Biochemist: The starting design is a 123-residue nanobody against a nucleotidyltransferase domain-containing protein from Catalinimonas.

Target: MKIHNNIPQQVKEAVLALDSEAEVVLFGSQARGDSHEESDWDFLIISDKLAQKEEKRRLRSVLLDMELQDEVIISQIVMTPNEWKRSTGMPLYEEITNEGQWV

Starting binder: QVQLVESGGGLVQAGGSLRLSCAASGRLFDLLVMAWFRQAPGKEREFVAAVKGAGKTDYADSVKGRFTISRDNAKNTVFLQMNSLKPEDTAVYYCAAGRLGGNYDWRGYYDYWGQGTQVTVSS

Co-folded model of the target and the binder:
């Protein structure tokens, strides 16, 4: 029995199945440890492949299946490595580099 | 994988200063928490300082006010500026990197370690 859902690990595995070069970062209240029962699971996914329109749809579909199975809400932001680098100085970049957990 | 290489160690007189550098290989350096640890002969490895990707820092009490950790994300490098050195600071200094995040305990597990650089402070 899992004492707790391993949502970050499941998301990582699902993402890597679509793009083995992708990186997954958990952020938000789940990464900070101040989540409540209704809190989203927020992920940044860094991938050139999954940033493409059709691949984003495939990713969303896989994550929807997980949401239904585990009864959670999974929210994702997908960026290319270059988009991530260009986000330096933005609030999201500050949040993720201070509070995120690279899965 | 991340490889870490320290430099800048050496012999210095008490009261002196020394600057350590750690070069990191790999991608997405800004997502790593970077840290310095040290180990004196016959003692356990101990935490010295850490810096998160956006620059937030933490220090062991024994070095606060004397040591400054910093990073250059463009060059994949972390530094430890050590001022007002004491003989008690003599140790092998190790660079470490971890996938830690948030307000997590800086003593968490670190994934990658360098080989260390010797710092010797003479009386």
């Amino acid at each position: 029995m899992k004492i707790h859902n391993n949502i970050p690990q499941q998301v990582k595995e699902a993402v890597l199945a679509l793009d083995s070069e992708a990186e997954v970062v958990l952020f938000g209240s789940q990464a900070r440890g101040d989540s409540h029962e209704e809190s989203d699971w927020d992920f940044l996914i860094i991938s050139d492949k999954l940033a493409q329109k059709e691949e984003k749809r495939r990713l969303r579909s896989v994550l929807l299946d997980m949401e239904l199975q585990d009864e959670v809400i999974i929210s994702q932001i997908v960026m290319t490595p270059n988009e991530w680098k260009r986000s330096t100085g933005m609030p999201l970049y500050e949040e993720i580099t201070n509070e995120g957990q690279w899965v | 994988q991340v490889q870490l290489v320290e430099s800048g160690g050496g012999l210095v007189q008490a009261g002196g200063s020394l600057r350590l550098s750690c070069a990191a290989s790999g991608r997405l350096f800004d997502l790593l928490v970077m840290a310095w640890f040290r180990q004196a002969p016959g003692k356990e490895r101990e935490f010295v300082a850490a810096v998160k990707g956006a620059g937030k820092t933490d220090y062991a009490d024994s070095v606060k006010g004397r040591f400054t950790i910093s990073r250059d994300n463009a060059k994949n490098t972390v530094f430890l500026q050590m001022n007002s050195l004491k003989p008690e600071d003599t140790a092998v200094y190790y660079c470490a990197a971890g996938r830690l995040g948030g307000n997590y305990d800086w003593r968490g597990y670190y994934d990658y370690w360098g080989q260390g650089t010797q710092v010797t402070v003479s009386s």

How does it sit?

Structural biologist: Every structure and binding effect here is a computational prediction, not a measurement. Numbering is sequential along each chain, with no antibody scheme. The binder's CDR1 loop lies against the target's Ile46, Trp84, Tyr93 and Trp102. CDR2 reaches target Asn98, and CDR3 meets target Trp102 and Val103. Each trial is compared with the reference, the best design so far.

Biochemist: Binder Asp30 hydrogen-bonds to target Trp84 and Tyr93, binder Leu31 rests on target Trp84 and Trp102, and binder Gly101 grazes target Glu99 and Gly100. Tighter or looser binding after D30Y+L31I+G101N?

Structural biologist: Much looser, by prediction. The binder cannot be placed reliably, so its new contacts are unknown. Tyrosine may be too bulky for the aspartate's site.

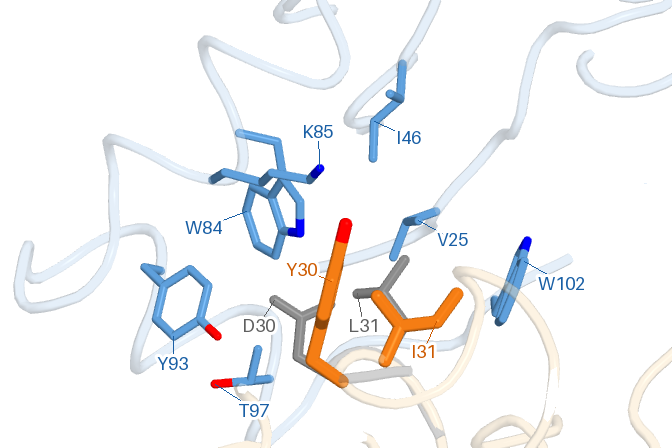
L31I and D30Y overlaid on the reference pose near target Trp84, Tyr93 and Trp102, with old side chains gray, new ones orange and target residues blue. Here and below, any dashes link polar atoms that lie close in one sampled model; only those that persist from model to model count as bonds in the text.

Biochemist: Binder Leu28 touches target Glu23, Ile46 and Trp102. Does L28I+D30S+G101S make the association less stable?

Structural biologist: Yes, it is predicted to be far less stable. No dependable pose emerges. Serine may be too short to keep the aspartate's hydrogen bonds, and isoleucine's branching could disturb packing.

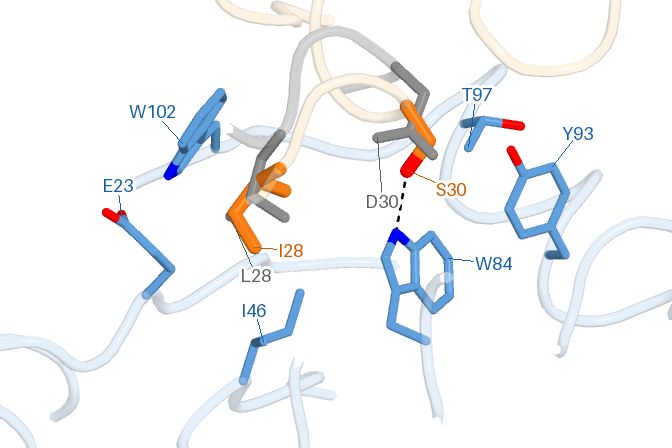
L28I and D30S near target Glu23, Ile46, Trp84, Tyr93 and Trp102.

Biochemist: Binder Leu32 leans on target Trp102, and binder Gly53 brushes target Thr97. Would L32R+G53V+G101T be an upgrade?

Structural biologist: No, a large predicted downgrade, with the placement uncertain. Arginine puts charge at a hydrophobic contact, and replacing two glycines may restrict the loops.

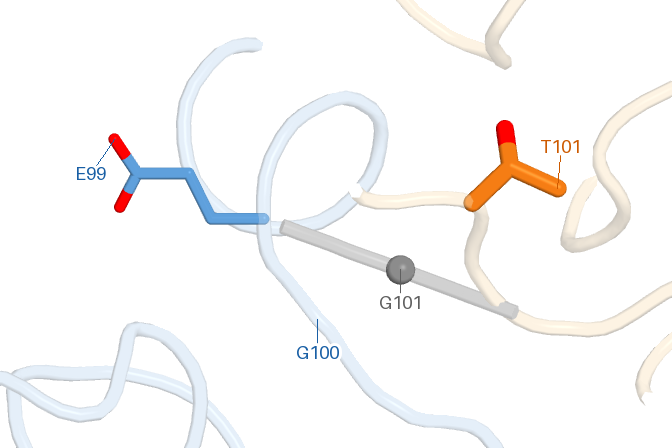
G101T overlaid on the reference pose beside target Glu99 and Gly100.

Biochemist: In CDR2, Lys52 hydrogen-bonds to the backbone of target Asn98, Ala54 skims target Glu94, Thr97 and Asn98, and binder Thr57 has no lasting contact. Where does K52R+A54G+T57A stand?

Structural biologist: Ahead in predicted binding, so it becomes the reference. Binder Arg52 keeps the lysine's contacts, while the Gly54 backbone hydrogen-bonds to target Thr97 and Asn98. Neighboring binder backbone joins in: Gly53 bonds to target Thr97, and Gly55 and Lys56 to target Asn98. Removing the alanine's methyl probably lets the loop settle closer, though no swap is isolated.

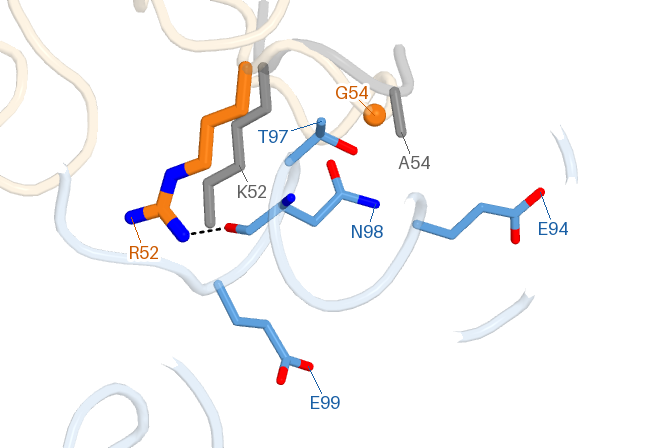
K52R and A54G near target Glu94, Thr97 and Asn98.

Biochemist: Binder Gly54 and Gly55 make those backbone bonds. Binder Arg99 touches target Trp102 and bonds to the backbone of target Val103, but lies near the target's positive Lys12. Is G54V+G55A+R99Y bad news?

Structural biologist: Yes, very bad news for predicted binding. Binder Val54 only grazes target Tyr93, and binder positions 55 and 56 lose their bonds to target Asn98. Binder Tyr99 still meets target Trp102 but drops the Val103 bond. Those losses apparently outweigh any relief from charge repulsion.

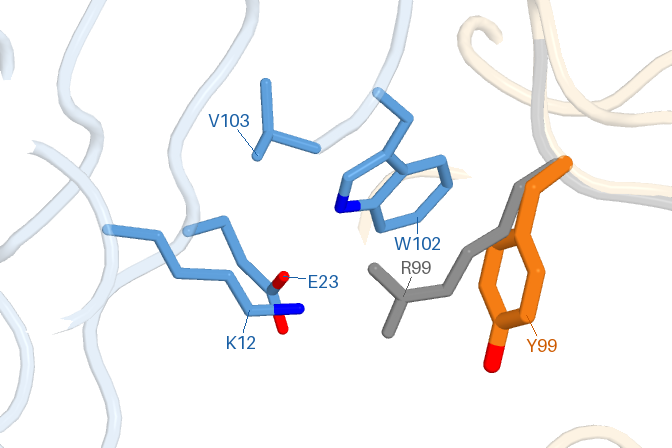
R99Y near target Lys12, Glu23, Trp102 and Val103.

Biochemist: Binder Asp30, Leu32 and Arg99 all touch the target's aromatic rings. True or false: D30V+L32R+R99V would outperform the reference.

Structural biologist: False, it is expected to underperform badly. There is no trustworthy pose, but valine cannot supply the side-chain hydrogen bonds of aspartate or arginine, which may explain it.

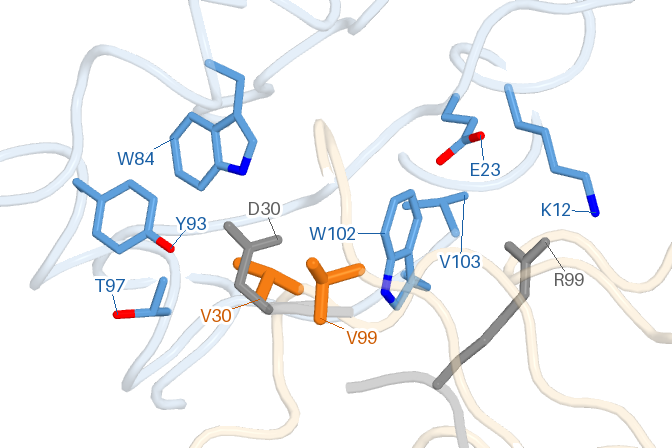
D30V and R99V near target Trp84, Tyr93, Trp102 and Val103.

Biochemist: Binder Leu100 lies against target Thr97 and Gly100 and pairs its backbone with target Trp102. Binder Arg52 holds target Asn98. Tighter or looser after D30L+R52A+L100G?

Structural biologist: Far looser, as modelled, and the binder's position is unresolved. Contacts in all three loops change together, so the blame cannot be divided.

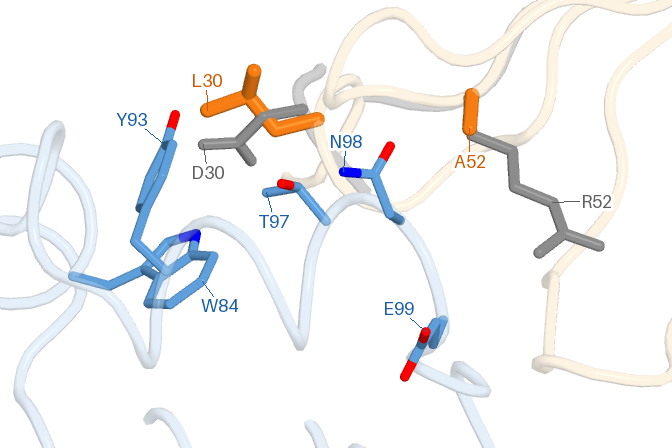
D30L and R52A near target Trp84, Tyr93 and Asn98.

Biochemist: Binder Asp30 and Leu31 share target Trp84. Does D30R+L31I destabilize the association?

Structural biologist: Yes, severely in the prediction, leaving no reliable arrangement. A long positive side chain may fit poorly where a short acid accepts hydrogen bonds, although the isoleucine could contribute.

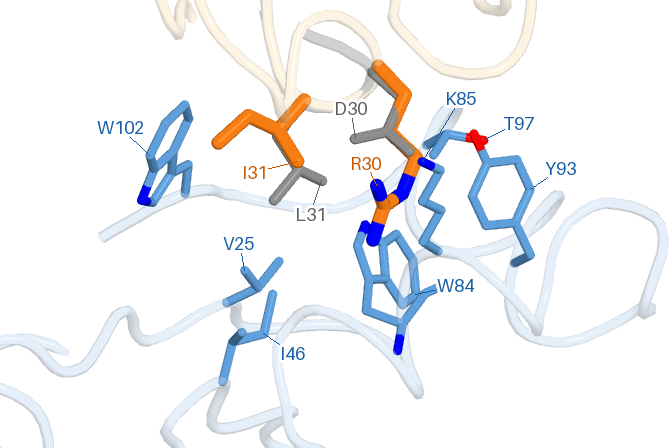
L31I and D30R overlaid on the reference pose near target Trp84, Tyr93 and Trp102.

Biochemist: Binder Gly53 and Gly54 bond to target Thr97, while binder Gly101 skims target Gly100 and Gln101. Suppose someone swaps in G53D+G54A+G101L. An upgrade?

Structural biologist: No, a steep computed downgrade, without a convincing pose. Added side chains may obstruct CDR2's close approach. The starting binder docks with Ala54, so that swap is unlikely to be the whole cause.

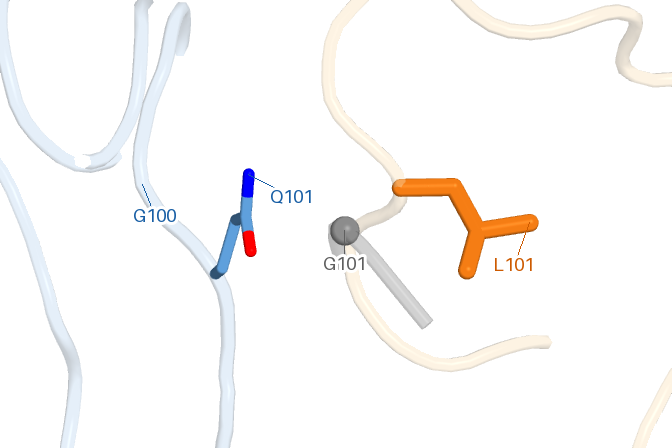
G101L beside target Gly100 and Gln101.

Biochemist: Binder Leu28 still touches target Glu23, Ile46 and Trp102, and binder Gly108 has no persistent contact. Where does L28Y+G108D stand?

Structural biologist: Ahead, the prediction says, and both swaps carry forward. Binder Tyr28 retains the leucine's partners and adds target Trp84, while binder Asp108 makes no regular contact. The larger ring plausibly covers the aromatic patch better, though an indirect effect of the aspartate remains possible.

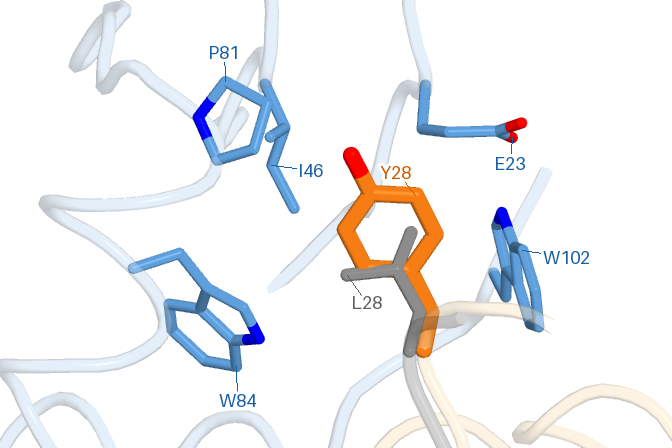
L28Y among target Glu23, Ile46, Pro81, Trp84 and Trp102.

Biochemist: Binder Arg27 lightly touches target Pro81 and Trp102, and binder Asp30 and Gly53 retain their hydrogen bonds. Is R27F+D30P+G53L bad news?

Structural biologist: Yes, predicted binding falls sharply, and no clear pose remains. Proline removes the carboxylate and constrains CDR1, while leucine may crowd CDR2.

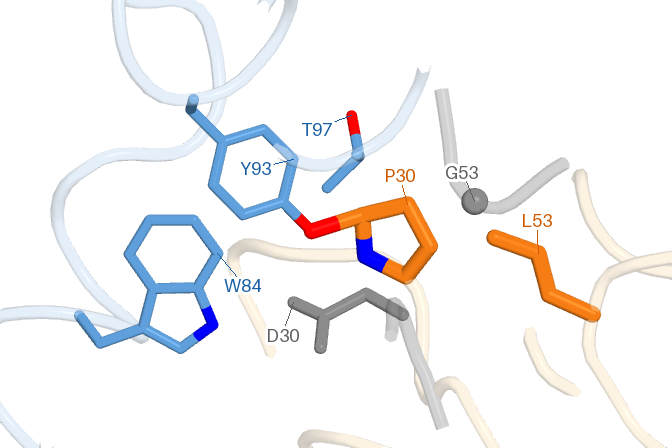
D30P and G53L near target Trp84, Tyr93 and Thr97.

Biochemist: Binder Tyr28 and Asp30 both meet target Trp84, and binder Gly54 bonds to target Thr97 and Asn98. True or false: Y28L+D30L+G54S would beat the reference.

Structural biologist: False, it is predicted to fall far short, with its docking uncertain. The starting binder accommodates Leu28, so I suspect the other two swaps more.

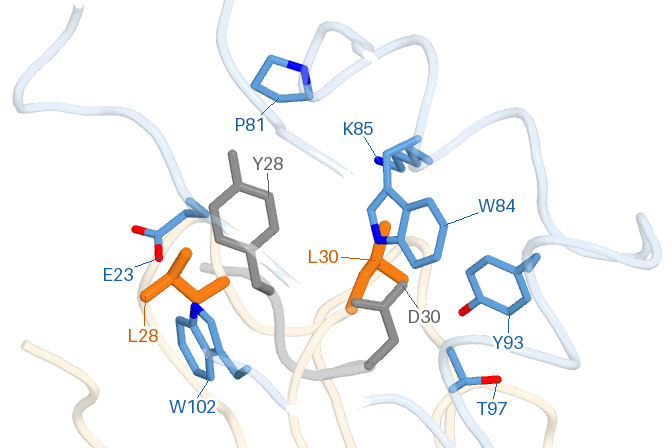
Y28L and D30L near target Glu23, Trp84, Tyr93 and Trp102.

Biochemist: Binder Tyr28 spans both target tryptophans, binder Leu31 now touches target Val25 and Trp102, and binder Arg52 contacts target Asn98. Tighter or looser after Y28G+L31I+R52L?

Structural biologist: Much looser is the prediction, with no dependable contacts to inspect. Glycine discards the ring's packing surface and leucine lacks arginine's polar tip, so keeping binder Asp30 is apparently insufficient.

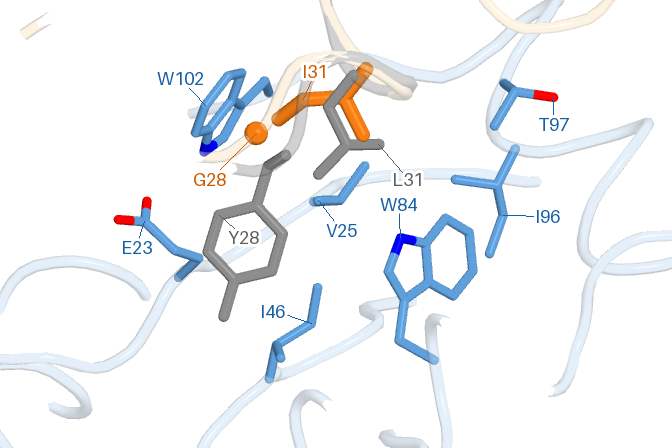
L31I and Y28G overlaid on the reference pose near target Val25, Ile46, Trp84 and Trp102.

Biochemist: Y28R+D30E+G53S changes two binder residues on the aromatic patch and one against target Thr97. Is the association less stable?

Structural biologist: Yes, far less stable as computed, and the pose is doubtful. Glutamate preserves the charge but may overreach the hydrogen-bonding site. Either accompanying swap could also be responsible.

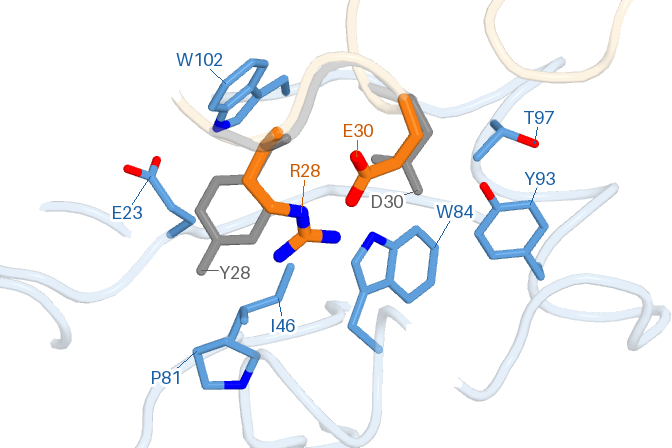
Y28R and D30E overlaid on the reference pose near target Glu23, Trp84, Tyr93 and Trp102.

Biochemist: Binder Leu32, Arg99 and Leu100 all engage target Trp102, and that arginine now forms a salt bridge with target Glu23. Would L32F+R99V+L100N be an upgrade?

Structural biologist: No, a major predicted downgrade, lacking a credible placement. Valine cannot form the salt bridge, and asparagine probably replaces leucine's packing poorly.

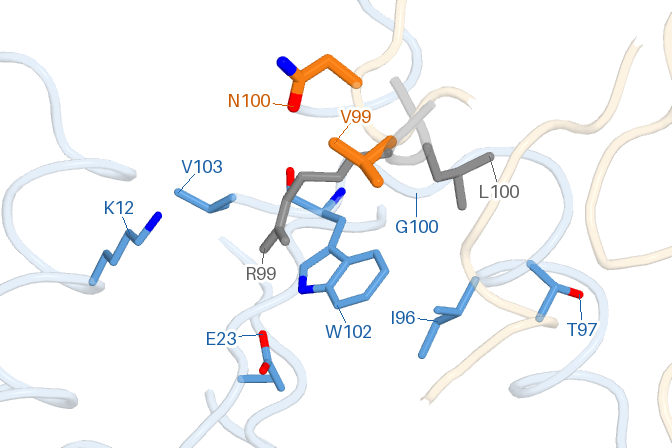
R99V and L100N near target Glu23, Thr97, Gly100 and Trp102.

Biochemist: Binder Lys56 contacts target Asn98 and forms a salt bridge with target Glu99. Binder Arg27 and Asp30 sit as before. Where does R27F+D30V+K56E stand?

Structural biologist: Far behind the reference in modelled binding. The geometry is unresolved, but valine loses the aspartate's hydrogen-bonding group, and the new glutamate could repel target Glu99.

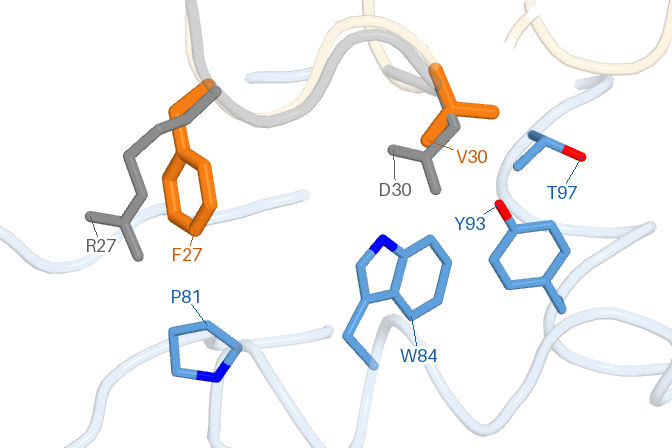
D30V and R27F near target Pro81, Trp84 and Tyr93.

Biochemist: The binder's Gly98, Tyr104 and Trp106, all in CDR3, have no sustained target contact. Is G98A+Y104A+W106L bad news?

Structural biologist: No, it's good news for predicted binding, and this becomes the reference. The replacements have no sustained contact either, so contacts don't explain the gain. A change in the loop's preferred shape is one possibility.

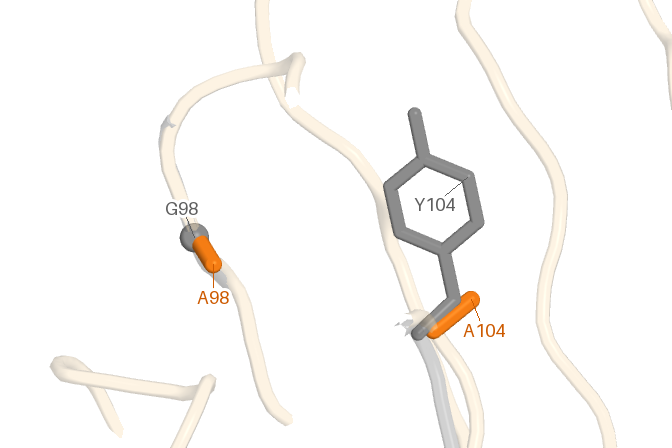
Y104A and G98A, with no target residue close enough to be drawn.

Biochemist: Binder Tyr28 touches target Glu23, Ile46, Trp84 and Trp102, while binder Met34 and Gly102 lack regular target partners. True or false: Y28F+M34I+G102R would outperform the reference.

Structural biologist: False, it is predicted to underperform. Binder Phe28 keeps those partners and adds target Pro81, binder Arg102 bonds to the backbone of target Gln30 and Ala31, and binder Ile34 gains no partner. These contacts don't explain the decline. The missing hydroxyl or altered loop shape might.

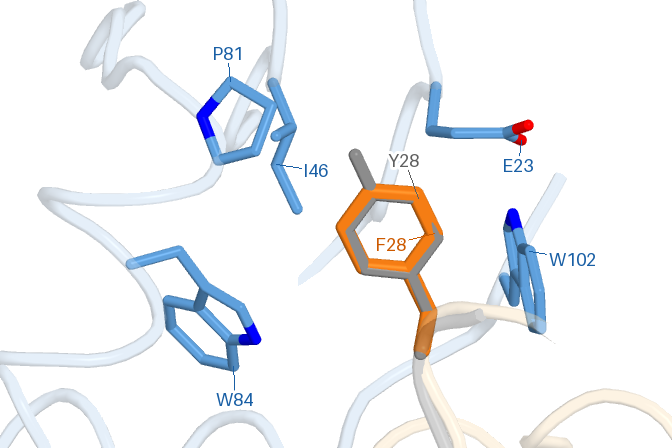
Y28F among target Glu23, Ile46, Pro81, Trp84 and Trp102.

Biochemist: Which design is best overall?

Structural biologist: The one combining K52R+A54G+T57A, L28Y+G108D and G98A+Y104A+W106L. It has a confidently modelled interface and is predicted to bind far better than the start.

Final binder: QVQLVESGGGLVQAGGSLRLSCAASGRYFDLLVMAWFRQAPGKEREFVAAVRGGGKADYADSVKGRFTISRDNAKNTVFLQMNSLKPEDTAVYYCAAARLGGNADLRDYYDYWGQGTQVTVSS

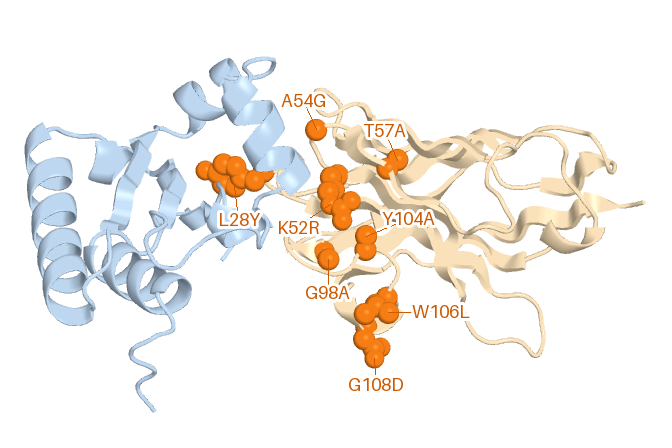
The final complex, with the target pale blue, the binder pale orange and side chains that differ from the start as orange spheres.

Biochemist: What does this target want from a binder?

Structural biologist: The swaps come in groups, so individual preferences are inferences. In CDR1, the predictions favor Tyr28, Leu31 and Leu32 covering the hydrophobic surface around target Trp102, with the binder's short, acidic Asp30 hydrogen-bonding to target Trp84 and Tyr93.

In CDR2, they favor glycines at 53 to 55, whose backbone bonds to target Thr97 and Asn98, flanked by the long side chains of binder Arg52 and Lys56. In CDR3, they favor a positive Arg99 reaching target Glu23 and the Val103 backbone, and a hydrophobic binder Leu100 whose backbone pairs with target Trp102. Nearby binder positions without direct contacts can matter too.

They disfavor bulk in the CDR2 glycine run, charge at CDR1's hydrophobic contacts, and replacing binder Asp30, Arg99 or Leu100. Even the conservative L31I appears only in designs predicted to bind far worse.